# Mutating a nanobody against a Metabacillus DnaA N-terminal domain-containing protein

The target was a DnaA N-terminal domain-containing protein from Metabacillus.

Target sequence: MFRGGNLVHNTLQDDIFEAIKSEISPKAFKTWFSGANIALNEEKLIIVTAENEFASDWIKQHYSSLIKTTAEKILYKEVEVKIISKNDEEVSNTISSLL

Starting nanobody, numbered sequentially along the chain: QVQLVESGGGVVQPGRSLRLSCAASGSGIWVSVMGWYRQAPGKQRELVASIRRKGTSGNYADSVKGRFTISRDNSKNTMYLQMNSLKPEDTAVYYCYAKLYIPLSPDSAIEGDYWGQGTQVTVSS

All structures and binding effects described here were computed, not measured.

## Trial 1: Tyrosine 101 to isoleucine

Mutating tyrosine 101 to isoleucine in CDR3 gave a poorer predicted binder. The tyrosine had rested against target Phe54, whereas the variant could not be placed reliably. An aromatic ring may suit that phenylalanine better than a branched side chain. Tyr101 stayed.

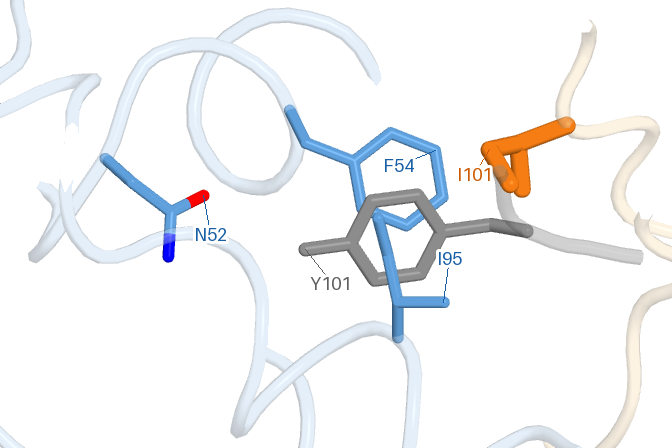
Tyrosine 101 (gray) to isoleucine (orange), with target Asn52, Phe54 and Ile95 in blue. Only one of the repeated predictions is pictured each time, with dashes for its possible hydrogen bonds; some don't hold up in repeat predictions, and the text doesn't count them.

## Trial 2: Aspartate 107 to glutamate

Changing aspartate 107 to glutamate in CDR3 was expected to enhance affinity. Both residues lay against target Lys27 and Ala28 and made a backbone hydrogen bond to Thr31. Glutamate added a hydrogen bond to target Ser25, probably because its extra methylene brought the carboxylate within reach. This variant became the parent sequence.

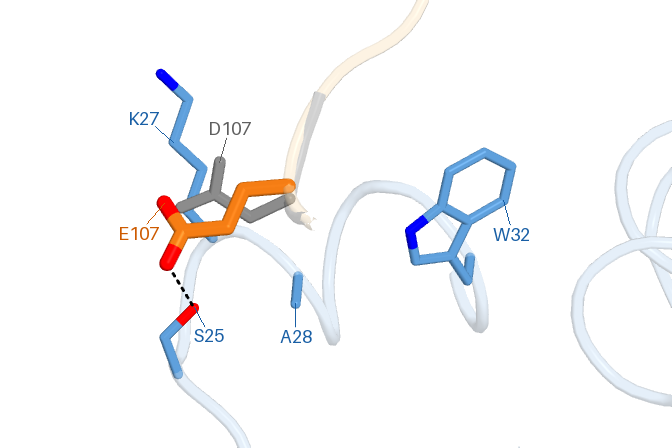
Aspartate 107 to glutamate, with target Ser25, Lys27, Ala28 and Trp32.

## Trial 3: Serine 108 to tyrosine

With serine 108 changed to tyrosine in CDR3, the nanobody was predicted to bind worse. Serine had only grazed target Lys27 and Thr31, and tyrosine found no lasting contact. The ring apparently added bulk without finding a partner, and Ser108 was retained.

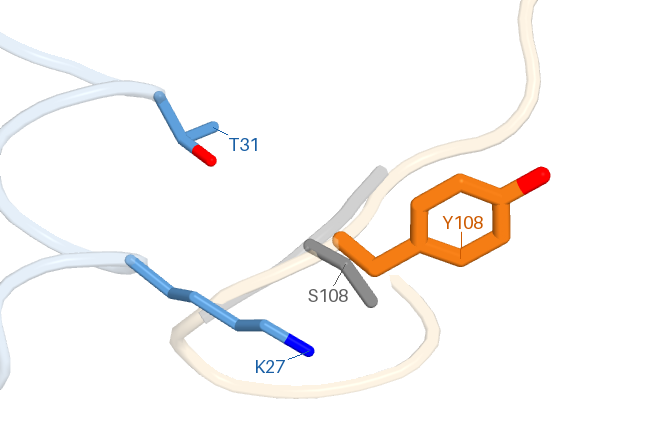
Serine 108 to tyrosine, with target Lys27 and Thr31.

## Trial 4: Glutamate 107 to histidine

Mutating glutamate 107 to histidine made a far poorer predicted binder. Glutamate had engaged target Ser25, Lys27, Ala28 and Thr31, but the variant had no dependable binding orientation. A mostly neutral ring presumably could not replace a flexible carboxylate beside a hydroxyl and a lysine. Glu107 stayed.

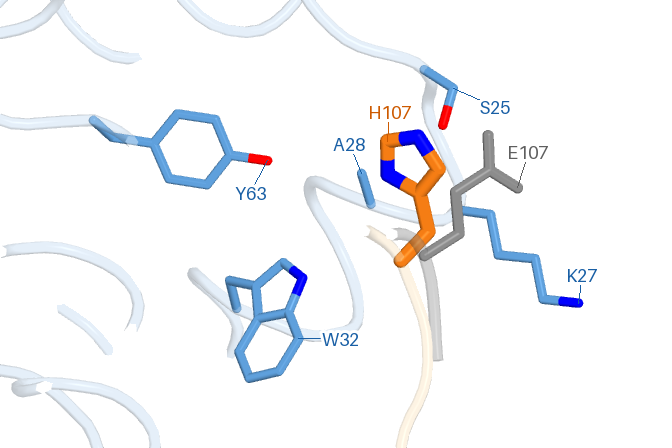
Glutamate 107 to histidine, overlaid on the earlier design's pose, with target Ser25, Lys27, Ala28, Trp32 and Tyr63.

## Trial 5: Serine 108 to glutamate

Changing serine 108 to glutamate left predicted affinity about the same. Where serine had made glancing contacts, glutamate leaned on target Lys27 and formed a salt bridge with it. The cost of desolvating and ordering both side chains may have cancelled the attraction. The mutation was not kept.

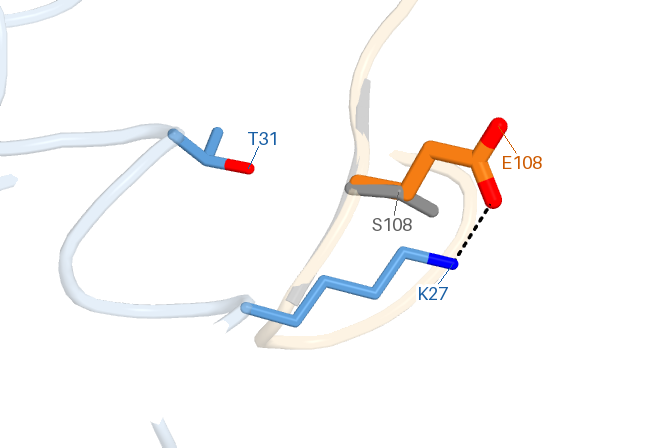
Serine 108 to glutamate, with target Lys27 and Thr31.

## Trial 6: Lysine 54 to serine

In CDR2, lysine 54 to serine made little difference to predicted binding. Lysine's packing against target Glu53 gave way to a hydrogen bond with the same residue, apparently an even exchange. The parent sequence kept Lys54.

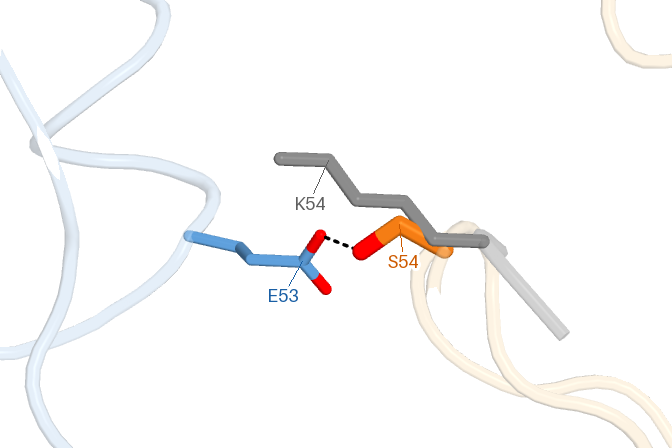
Lysine 54 to serine, with target Glu53.

## Trial 7: Alanine 109 to tyrosine

Mutating alanine 109 to tyrosine in CDR3 produced a better predicted binder. Alanine had reached only target Phe54, while tyrosine also covered Thr31 and Trp32. Binder Tyr101 gained contact with target Asn52 as well. The larger ring probably filled space beside the target's aromatic side chains, and it was carried forward.

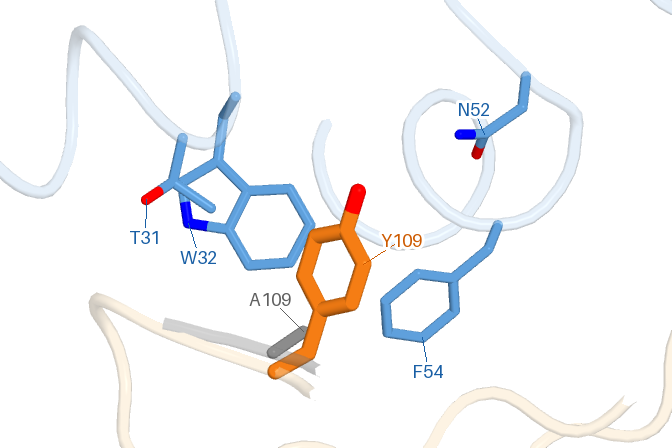
Alanine 109 to tyrosine, with target Thr31, Trp32, Asn52 and Phe54.

## Trial 8: Tyrosine 101 to lysine

Changing tyrosine 101 to lysine was expected to reduce affinity sharply. Lysine still touched target Phe54 but lost tyrosine's packing against Asn52 and its hydrogen bond to Glu90. New salt bridges from binder Arg53 to target Glu53 and Asp57 did not make up the difference. Together with the isoleucine result, this suggested a preference for an aromatic ring, and Tyr101 remained.

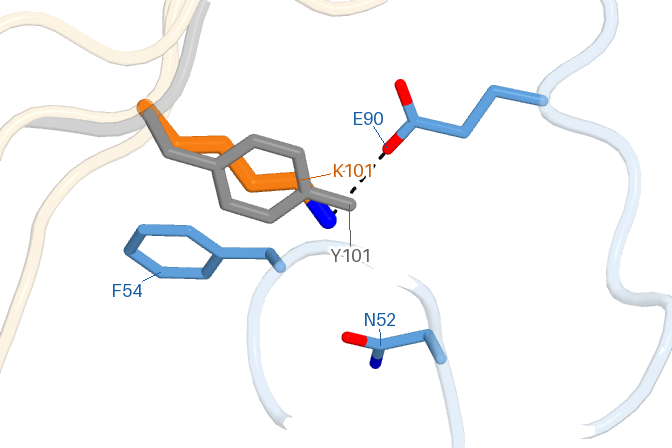
Tyrosine 101 to lysine, with target Asn52, Phe54 and Glu90.

## Trial 9: Serine 105 to alanine

The CDR3 mutation serine 105 to alanine gave a poorer predicted binder. Both residues merely brushed target Trp58, so the contacts did not explain the loss. Ser105 stayed.

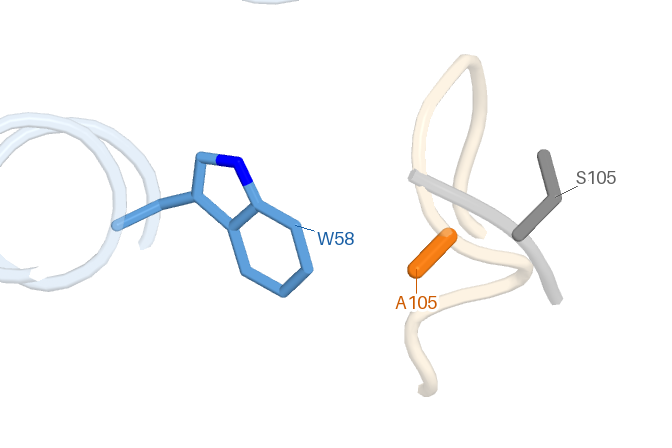
Serine 105 to alanine, with target Trp58.

## Trial 10: Proline 103 to leucine

With proline 103 changed to leucine in CDR3, the nanobody was predicted to bind better. Leucine kept proline's contacts with target Phe54 and Trp58 and extended to Trp32, plausibly fitting this aromatic cluster more fully. Elsewhere, hydrogen bonds appeared from binder Ser32 to target Glu53 and from binder Tyr109 to target Asn52, while binder Lys54 lost contact with Glu53. Those adjustments may also have contributed. Leu103 joined the parent sequence.

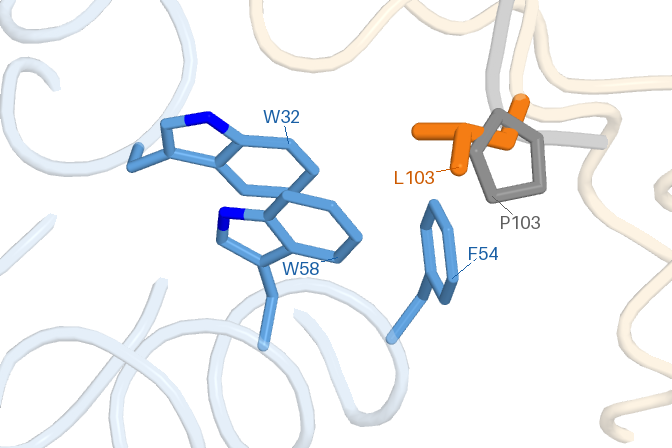
Proline 103 to leucine, with target Trp32, Phe54 and Trp58.

## Trial 11: Serine 108 to alanine

Mutating serine 108 to alanine had no clear effect on predicted affinity. Either residue only skimmed target Thr31, suggesting that the hydroxyl contributed little. The parent sequence was unchanged.

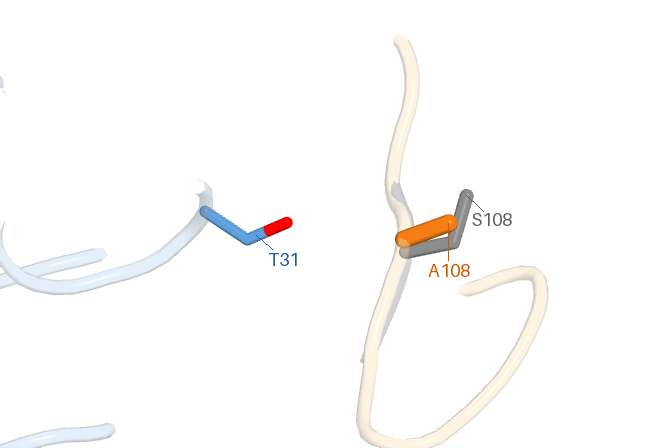
Serine 108 to alanine, with target Thr31.

## Trial 12: Tyrosine 109 to proline

Changing tyrosine 109 to proline yielded a far poorer predicted binder. Proline still met target Thr31 and Phe54 but lost the Trp32 contact and the hydrogen bond to Asn52. Binder Ser32 also lost its hydrogen bond to target Glu53, and binder Tyr101 its contact with Asn52, although binder Lys54 returned to Glu53. Removing the aromatic ring, perhaps along with constraining the backbone, seemed to unsettle the wider interface. Tyr109 was retained.

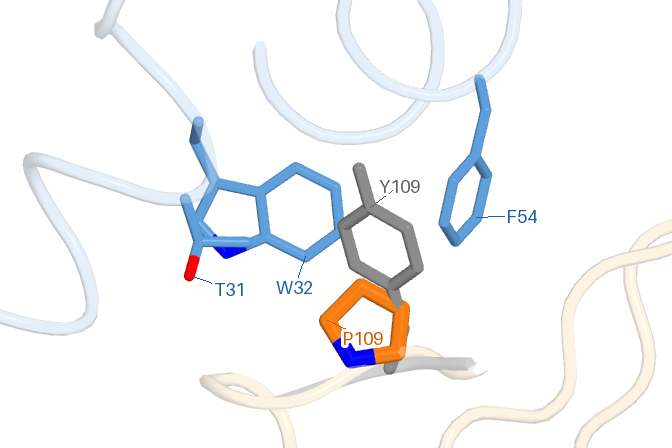
Tyrosine 109 to proline, with the old binder overlaid on the new pose beside target Thr31, Trp32 and Phe54.

## Trial 13: Tryptophan 30 to isoleucine

In CDR1, tryptophan 30 to isoleucine was expected to reduce affinity greatly. The indole had spanned target Glu53, Phe54 and Asp57, whereas isoleucine reached only Phe54. A broad, flat surface seemed to matter more than hydrophobicity alone. Trp30 stayed.

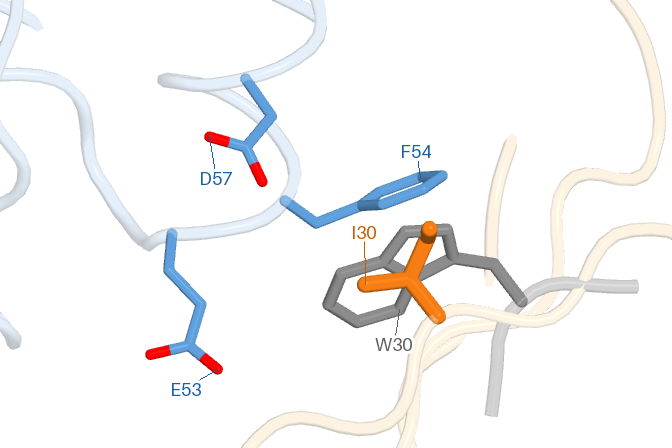
Tryptophan 30 to isoleucine, with target Glu53, Phe54 and Asp57.

## Trial 14: Threonine 56 to arginine

The CDR2 mutation threonine 56 to arginine left predicted binding essentially unchanged. Neither residue held a persistent contact with the target, so the added charge apparently went unused. It was not carried forward.

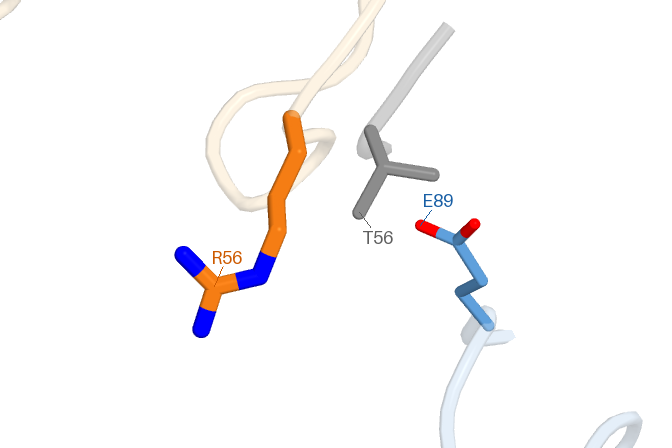
Threonine 56 to arginine, with target Glu89.

## Trial 15: Threonine 56 to tyrosine

With threonine 56 changed to tyrosine, the nanobody was predicted to bind about as well as the parent sequence. Like threonine, the ring never settled against the target, consistent with a position outside the interface. Thr56 remained.

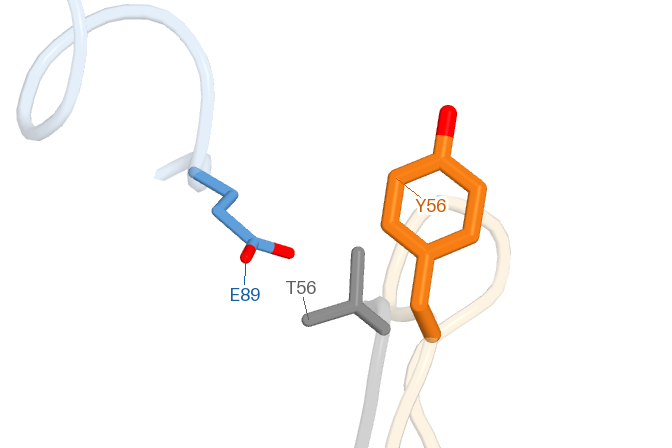
Threonine 56 to tyrosine, with target Glu89.

## Trial 16: Proline 106 to lysine

Mutating proline 106 to lysine in CDR3 gave a comparable predicted binder. The backbone hydrogen bond to target Trp32 and the packing against Trp58 both survived, with lysine's methylenes probably standing in for the proline ring. Pro106 was kept.

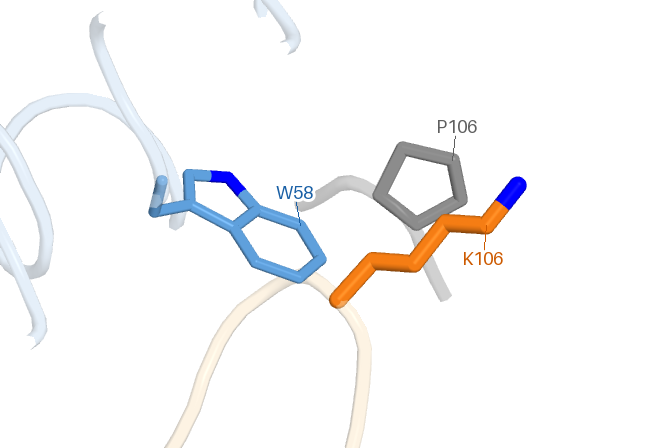
Proline 106 to lysine, with target Trp58.

## The final design and what the predictions favored

The best design combined aspartate 107 to glutamate, alanine 109 to tyrosine and proline 103 to leucine. It was predicted to bind far better than the starting nanobody, with a confidently modelled interface.

Final sequence: QVQLVESGGGVVQPGRSLRLSCAASGSGIWVSVMGWYRQAPGKQRELVASIRRKGTSGNYADSVKGRFTISRDNSKNTMYLQMNSLKPEDTAVYYCYAKLYILLSPESYIEGDYWGQGTQVTVSS

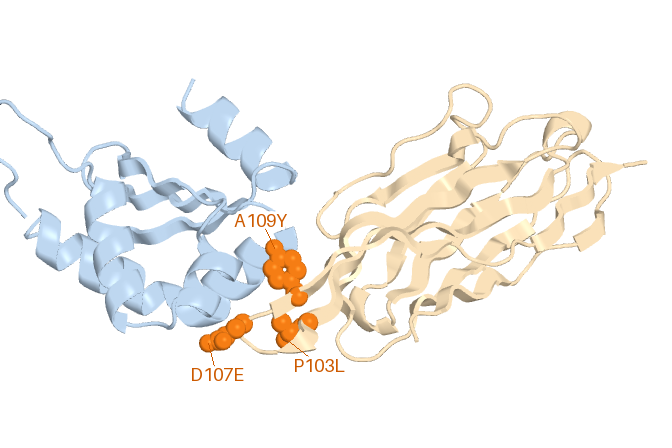
The final complex, with the target pale blue, the binder pale orange and the mutated side chains as orange spheres.

The predictions favored broad coverage of the target's aromatic patch of Trp32, Phe54 and Trp58. On the binder, that meant a wide ring such as tryptophan at 30, tyrosines at 101 and 109, and a hydrophobic side chain with leucine's reach at 103. At 107 they favored an acid long enough to reach target Ser25 while lying beside Lys27. Hydrogen bonds from binder Ser32 to target Glu53 and from binder Tyr109 to target Asn52, together with backbone hydrogen bonds at binder positions 106 and 107, completed the modelled interface.

Binder positions 54, 56 and 106 tolerated the mutations tried without benefit, as did 108 with alanine or glutamate, and new salt bridges were no guarantee of better predicted affinity. The predictions argued against tyrosine at 108, alanine in place of Ser105 and, most strongly, histidine at 107 or giving up the aromatic rings at 30, 101 and 109.